User: The target is a bacterial acetyltransferase (GNAT) family protein.

Target sequence: MNIKLSTRRNLTLNNILPLYRANEWSAADKPDVLLSALTNSHSLITAWDGDNLVGLGNAISDGHLGVYYPHLLVHPSYQGRGIGYMIMNKMQEIYGGFHMQMLTADGKAIAFYKKIGFERAGQTEPMWIYSGGEH

Starting nanobody, numbered sequentially: EVQLVESGGGLVQPGGSLRLSCAASGRDFDRYKVGWFRQAPGKGRELVASIKGDGSSTYYPDSVEGRFTISRDNAKRMVYLQMNSLRAEDTAVYYCAAILSSHSAIGYDYWGQGTQVTVSS

Folding the sequences together gives this model.
């Protein structure tokens, strides 16, 4: 496997939409908003197989105390090959010393994030106003 | 947890058709997206179709779009893959896989054992 990570922000719609559509994420339904959100993230880590974008993760942060990870996704044909771990290991180089790293997860992603060192927040419950579709 | 069993594989001539079935068990099947993947010898698994839990959305890569159709019957807990205009390069083991809705798309949660499809003259 010859997957290369990048921190460059020069993404195009042609790069990101195939990845999002293959995962059937509703963010692809607002492509200009999605592109702006990704490129304006505090960190954006992308994974490439040649010229094909096969994974990405982004982070929202104040740069000092806390970070939130809205998106981590890998193209379905590339899942199960450790690309998600490569991306999150890069994020830990940046945010590993912060007081709080936060995300939401379900299914197998819970076990994936536990291996990285995340845990359920104990008696603290996350709260959200959610307007997205069911994923 | 969901258990998945594929059936309907076999030998078919180029240009022929085949219908694969995926029988599911477990709770809340209608909340799971289901994907069909294929794997030829020496290659990685490739997504060839997926369908959201309520059937509202489907996805096909360019390599099979127009030839393959995924559908589901949640009352019977079945997912189907209709494969038409089959070609030699469609020869592979076909797997159904399921994933509960996720904010992180890093892998499907449940996998069947696979069914062989062979396209040869």
């Amino acid at each position: 496997m010859n997957i290369k990570l990048s921190t460059r922000r020069n993404l195009t719609l042609n790069n990101i939409l195939p990845l999002y559509r293959a995962n059937e994420w509703s963010a692809a339904d607002k492509p200009d908003v999605l592109l702006s959100a990704l490129t304006n993230s505090h960190s954006l880590i992308t994974a490439w197989d040649g010229d094909n974008l096969v994974g990405l993760g982004n982070a929202i942060s104040d740069g000092h105390l806390g970070v939130y990870y809205p998106h981590l996704l890998v193209h379905p044909s590339y899942q199960g090959r450790g690309i998600g771990y490569m991306i999150m290991n890069k994020m830990q180089e940046i945010y590993g010393g912060f007081h709080m790293q936060m995300l939401t997860a379900d299914g197998k992603a819970i076990a994936f994030y536990k291996k990285i060192g995340f845990e359920r927040a104990g008696q603290t419950e996350p709260m959200w106003i959610y307007s997205g579709g069911e994923h | 947890e969901v258990q998945l069993v594929e059936s309907g594989g076999g030998l078919v001539q180029p240009g022929g058709s085949l219908r694969l079935s995926c029988a599911a068990s477990g709770r809340d099947f209608d909340r799971y997206k289901v994907g069909w993947f294929r794997q030829a010898p020496g290659k990685g698994r490739e997504l060839v179709a997926s369908i959201k839990g309520d059937g509202s959305s489907t996805y096909y890569p360019d390599s099979v779009e127009g030839r393959f159709t995924i559908s589901r019957d949640n009352a019977k807990r079945m997912v189907y893959l209709q494969m038409n205009s089959l070609r030699a390069e469609d020869t592979a083991v076909y797997y159904c896989a399921a994933i509960l809705s996720s904010h992180s798309a890093i892998g499907y949660d449940y996998w069947g054992q696979g069914t062989q499809v062979t396209v040869s003259s």

Structures and binding effects alike are computed predictions, with no experimental measurements behind them.

Quick sanity check on S102P in the binder's CDR3: gain, loss, or wash?

Reply: A predicted loss. Serine only grazes the target, while proline gains a backbone hydrogen bond to target W25 and packs against H135. However, binder S104 stops packing on target Y113, and binder D109 loses its hydrogen bond to the target's K108 backbone. Proline's rigidity may distort the loop.

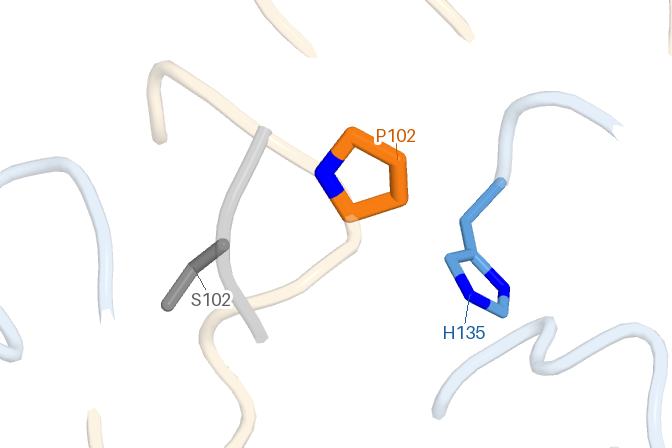
S102P near target H135, with the old binder laid onto the new pose (old side chain gray, new orange, target blue). These views use one predicted model apiece and draw its polar contacts as dashes; only those that persist from model to model count as bonds in the text.

User: Y108D, also in CDR3: keep or toss, binding-wise?

Reply: Toss; predicted binding is far worse. Tyrosine lightly brushes target P76 and Q79, and with aspartate no reliable complex emerges. Such faint contacts don't explain so large a drop.

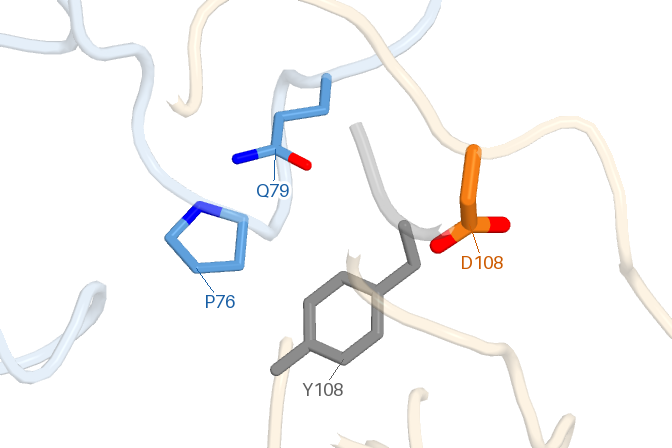
Y108D with target P76 and Q79.

User: Tell me what Y108F does to affinity for the target.

Reply: Leaves it about unchanged in the prediction, so tyrosine stays. Phenylalanine still skims target Q79, though no longer P76. The hydroxyl seems dispensable.

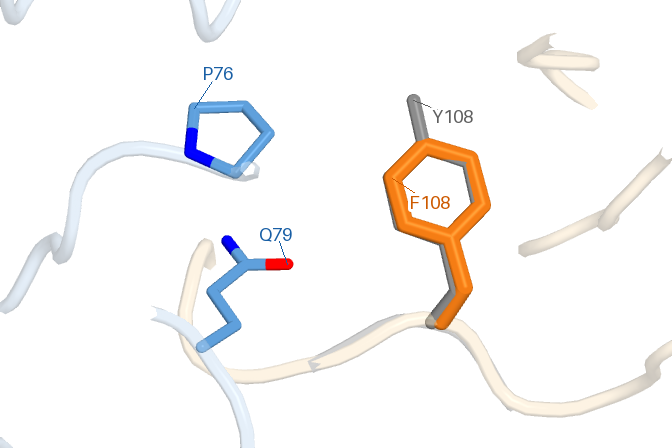
Y108F with target P76 and Q79.

User: After D109T in CDR3, how well does this binder bind?

Reply: Probably less well than before. Aspartate hydrogen-bonds and packs with target K108, whereas threonine hardly reaches it. New contacts form with target D106, A109 and H135, but binder S104 lets go of target Y113, and binder A105 of target N23. A negative charge plausibly suits the neighboring lysine.

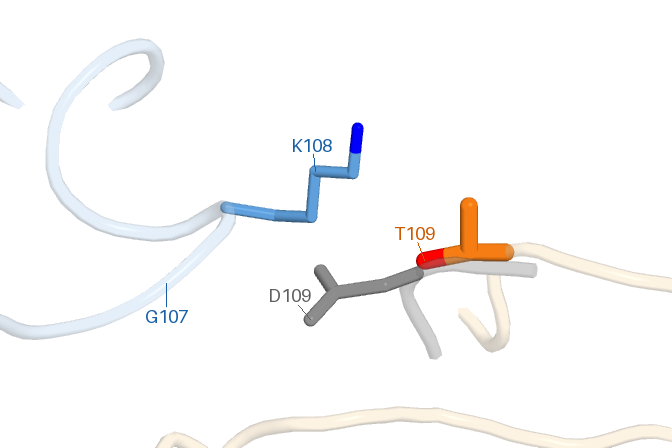
D109T with target G107 and K108.

User: Gain, loss, or wash for G107R in CDR3?

Reply: A predicted wash, so glycine stays. A glancing contact with target Q79 becomes a hydrogen bond, but through the binder's backbone. The long side chain appears to add little.

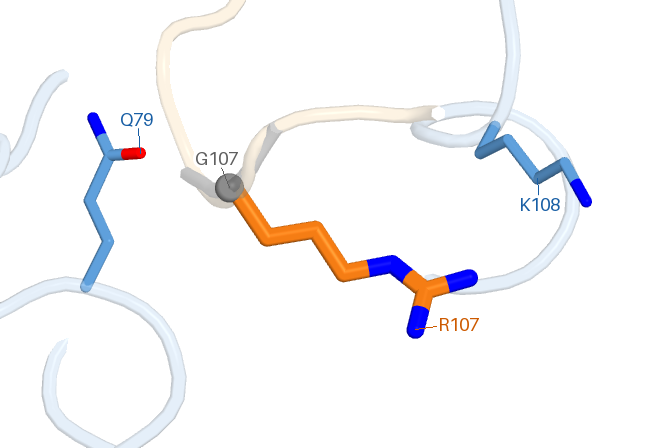
G107R with target Q79 and K108.

User: Y59Q in CDR2: keep or toss?

Reply: Toss; modelled binding worsens sharply. Tyrosine lies against target R21, A22 and E24, at the end of a helix, and the glutamine variant finds no dependable placement. The broad ring may supply packing that a flexible amide cannot.

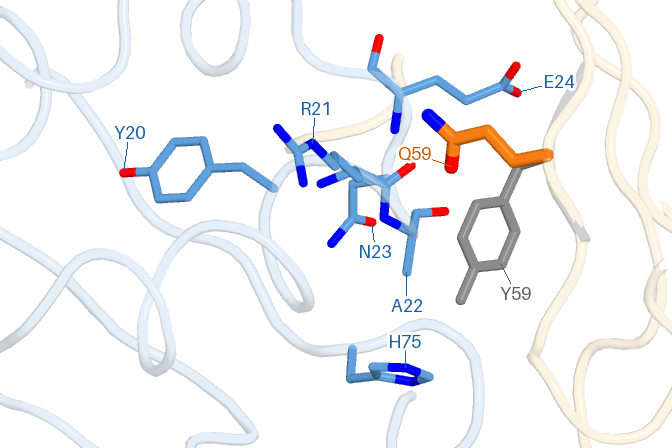
Y59Q laid onto the earlier pose, near target R21, A22 and E24.

User: What does I106G in CDR3 do to affinity?

Reply: Lowers it, as predicted. Isoleucine packs on target L72, A109 and F112, a hydrophobic patch, while glycine merely brushes G80 and F112. Binder S101 picks up target D106, but contacts with target Y113 and N23 are lost. Leaving the patch uncovered is the likely cost.

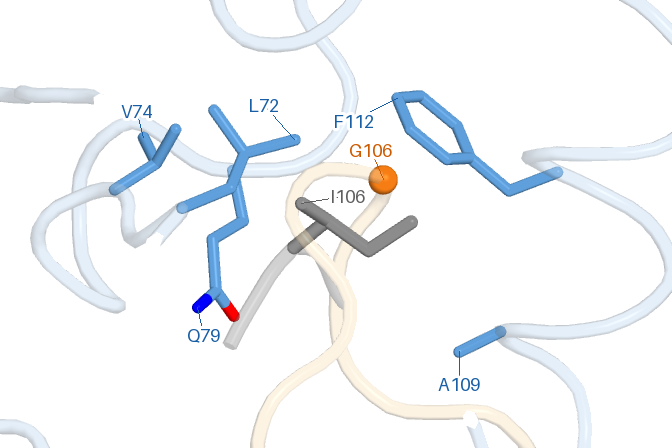
I106G with target L72, A109 and F112.

User: How well does it bind after S50K in CDR2?

Reply: Much less well, by prediction. Serine hydrogen-bonds to target E24, and lysine yields no trustworthy complex. Its charge looks complementary to glutamate, but it may be too long for the space.

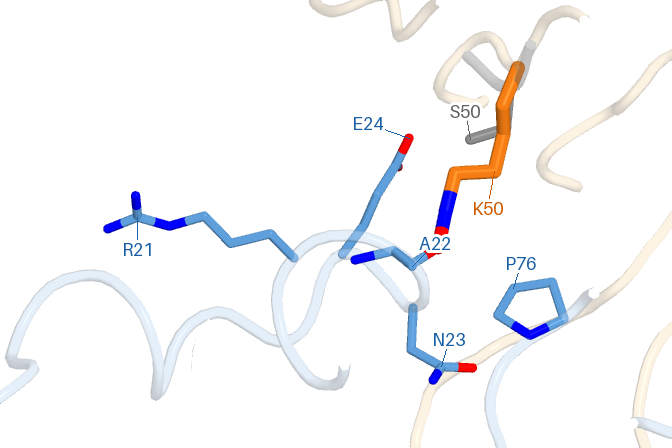
S50K with target E24 and its neighbors.

User: Quick check on Y59D: gain, loss, or wash?

Reply: A large predicted loss. The ring that rests on target R21, A22 and E24 is gone, and no credible binding position remains. Aspartate could in principle pair with R21, but like glutamine it lacks a wide packing surface.

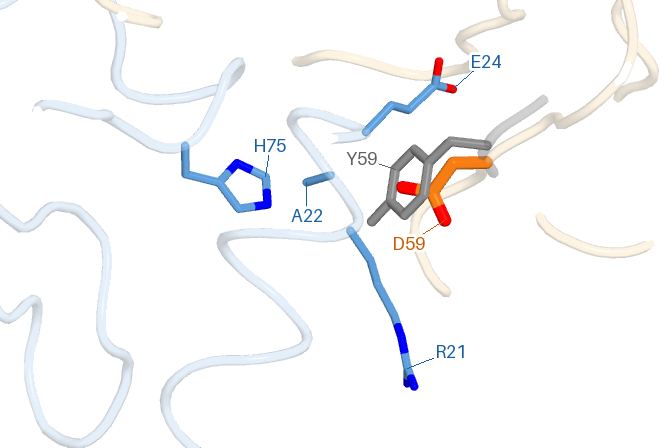
Y59D with target R21, A22 and E24.

User: H103F in CDR3: keep or toss, binding-wise?

Reply: Keep; predicted binding improves, and this becomes the running best. Histidine packs on target W128 and Y130. Phenylalanine retains both and also reaches target T104, D106 and H135. A larger, less polar ring probably fits these aromatic surroundings better.

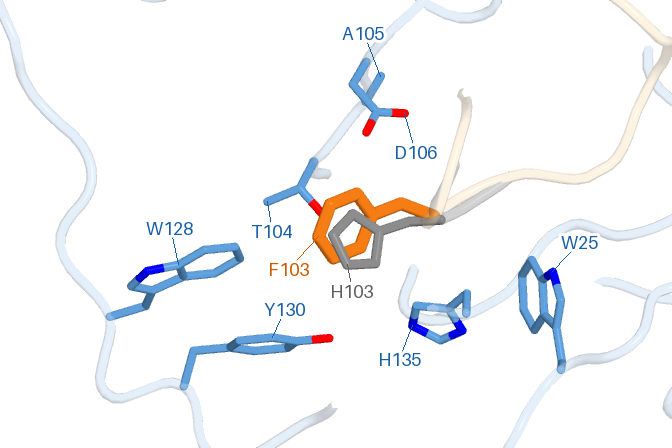
H103F with target T104, D106, W128, Y130 and H135.

User: On that background, tell me what Y108R does to affinity.

Reply: Lowers it greatly in the prediction. The tyrosine's light touch on target P76 and Q79 gives way to no convincing complex. Since either charge is costly and phenylalanine is tolerated, the ring may help support CDR3's shape.

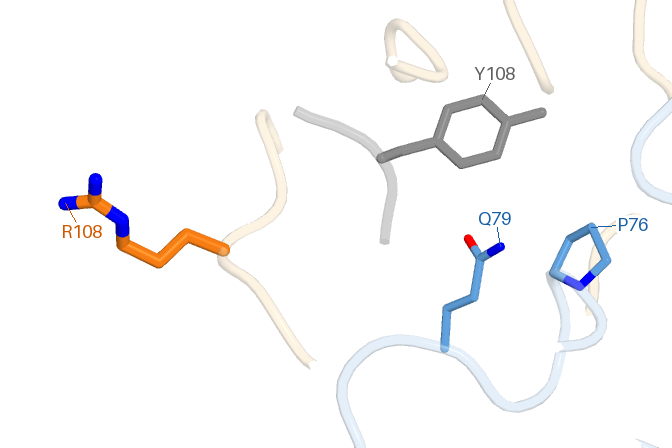
Y108R laid onto the earlier pose, near target P76 and Q79.

User: After I106A, how well does the binder bind?

Reply: Probably less well than the running best. Alanine packs on target K108 instead of L72, A109 and F112. Binder F103 takes over that patch but leaves target W128, and binder K33 and T58 lose contacts with target E24. A methyl group seems too small to hold the loop in place.

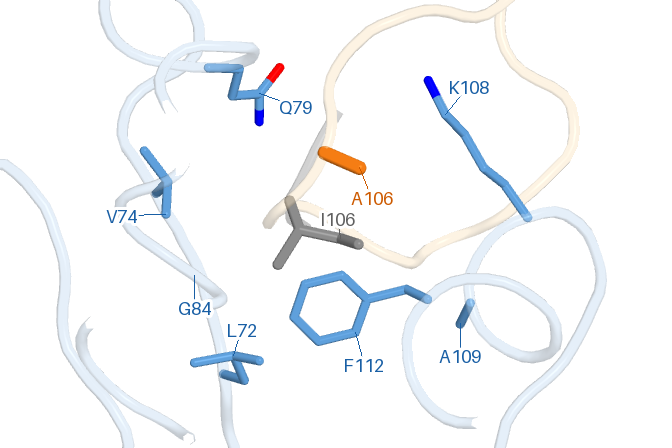
I106A with target L72, K108, A109 and F112.

User: Is I106H a gain, a loss, or a wash?

Reply: A predicted loss. Histidine trades isoleucine's hydrophobic packing for a backbone hydrogen bond with target G80. Binder F103 again leaves target W128 for A109 and F112, and binder S104 loses its hydrogen bond to target Y113. Bulk alone seems insufficient, so nonpolar shape probably matters too.

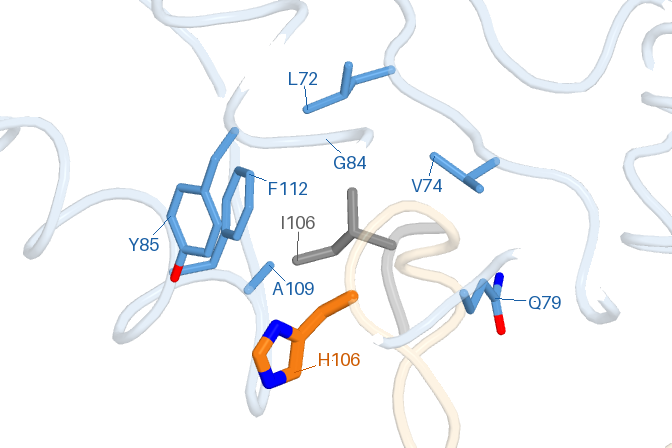
I106H with target L72, A109 and F112.

User: Keep or toss T58Y in CDR2?

Reply: Either; predicted binding is about the same, and threonine stays. Both residues hydrogen-bond to target E24 through their backbone, which may explain the tolerance. Binder K52 gains contacts with target E134 and H135, without evident benefit.

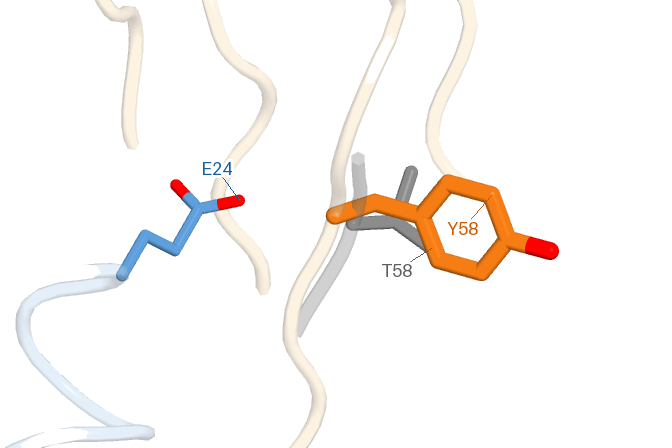
T58Y with target E24.

User: What does Y59V do to affinity?

Reply: Lowers it steeply, as modelled, leaving no reliable placement. Valine is hydrophobic, but probably too short to span target R21, A22 and E24 as tyrosine does.

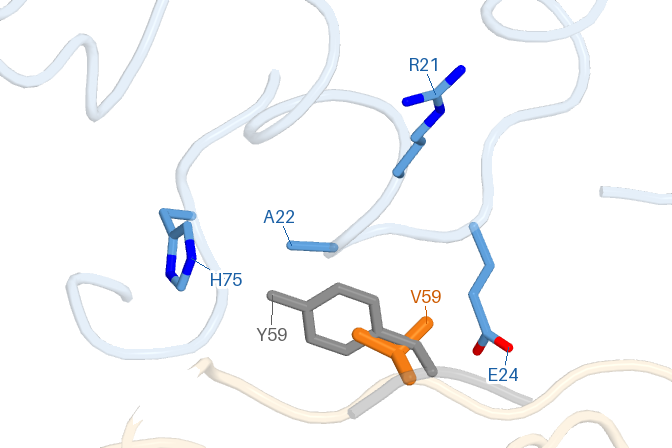
Y59V with target R21, A22 and E24.

User: After A105S in CDR3, how well does it bind?

Reply: Probably better than before, and the mutation joins H103F in the running best. Serine preserves alanine's packing on target W25 and L73 and its backbone hydrogen bonds to L72, V74 and Q79. It adds side-chain hydrogen bonds to target N23, where alanine only packs, and to Q79. The small hydroxyl apparently finds polar partners without disturbing the pairing with the target's strand.

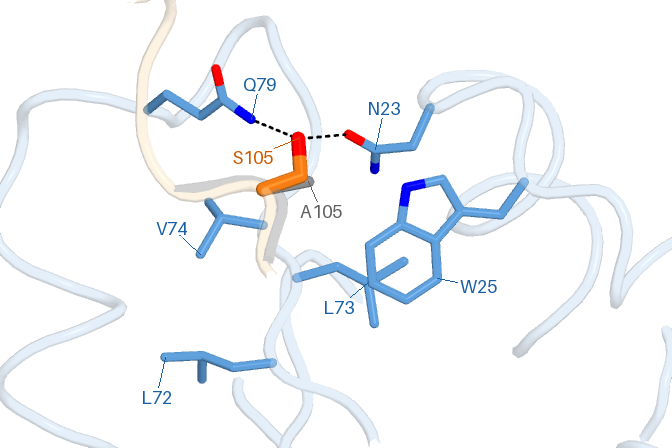
A105S with target N23, W25, L72, L73, V74 and Q79.

User: Sanity check on Y59R: gain, loss, or wash?

Reply: A large predicted loss. Tyrosine's packing on target R21, A22 and E24 is replaced by no dependable complex. Arginine offers length and a potential partner for E24, yet like the other replacements it has no aromatic ring.

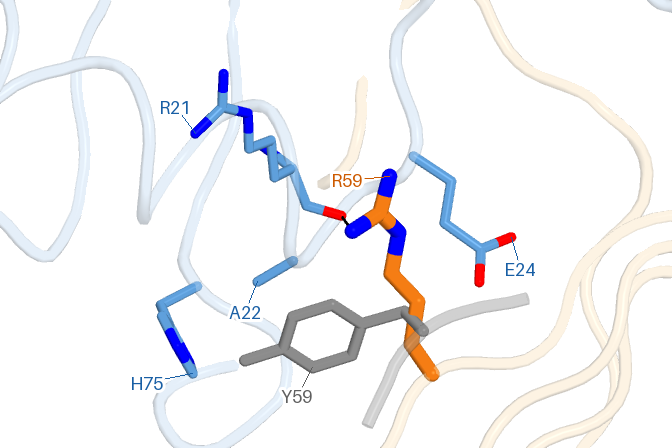
Y59R with target R21, A22 and E24.

User: Which design is best overall?

Reply: The one carrying H103F and A105S. It is predicted to bind far better than the start, with a confidently modelled interface.

Final sequence: EVQLVESGGGLVQPGGSLRLSCAASGRDFDRYKVGWFRQAPGKGRELVASIKGDGSSTYYPDSVEGRFTISRDNAKRMVYLQMNSLRAEDTAVYYCAAILSSFSSIGYDYWGQGTQVTVSS

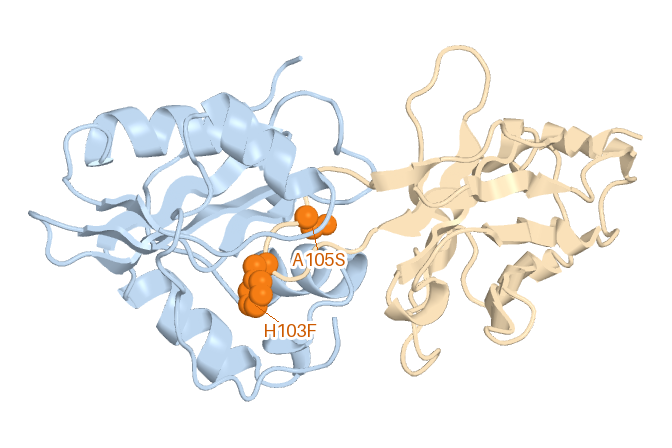
The final complex, with the target pale blue, the binder pale orange and the changed side chains as orange spheres.

User: What does this target want from a binder?

Reply: The predictions favor a CDR3 that pairs its backbone with target L72 and V74, with a small serine at binder 105 reaching target N23 and Q79. They favor phenylalanine at binder 103 against target W128 and Y130, isoleucine at 106 on target L72 and F112, and aspartate at 109 beside target K108. Binder S104's contact with target Y113 looks worth protecting, since several weaker variants lose it.

In CDR2, they favor tyrosine at 59 across target R21, A22 and E24, and a small hydrogen-bonding residue at 50 facing E24. Binder 108 does best with an aromatic ring despite its scant contact, while 58 and 107 each tolerate the larger residue tried.

The changes they disfavor in the binder are proline at 102, lysine at 50, threonine at 109, a charge at 108, small or polar residues at 106, and non-aromatic residues at 59.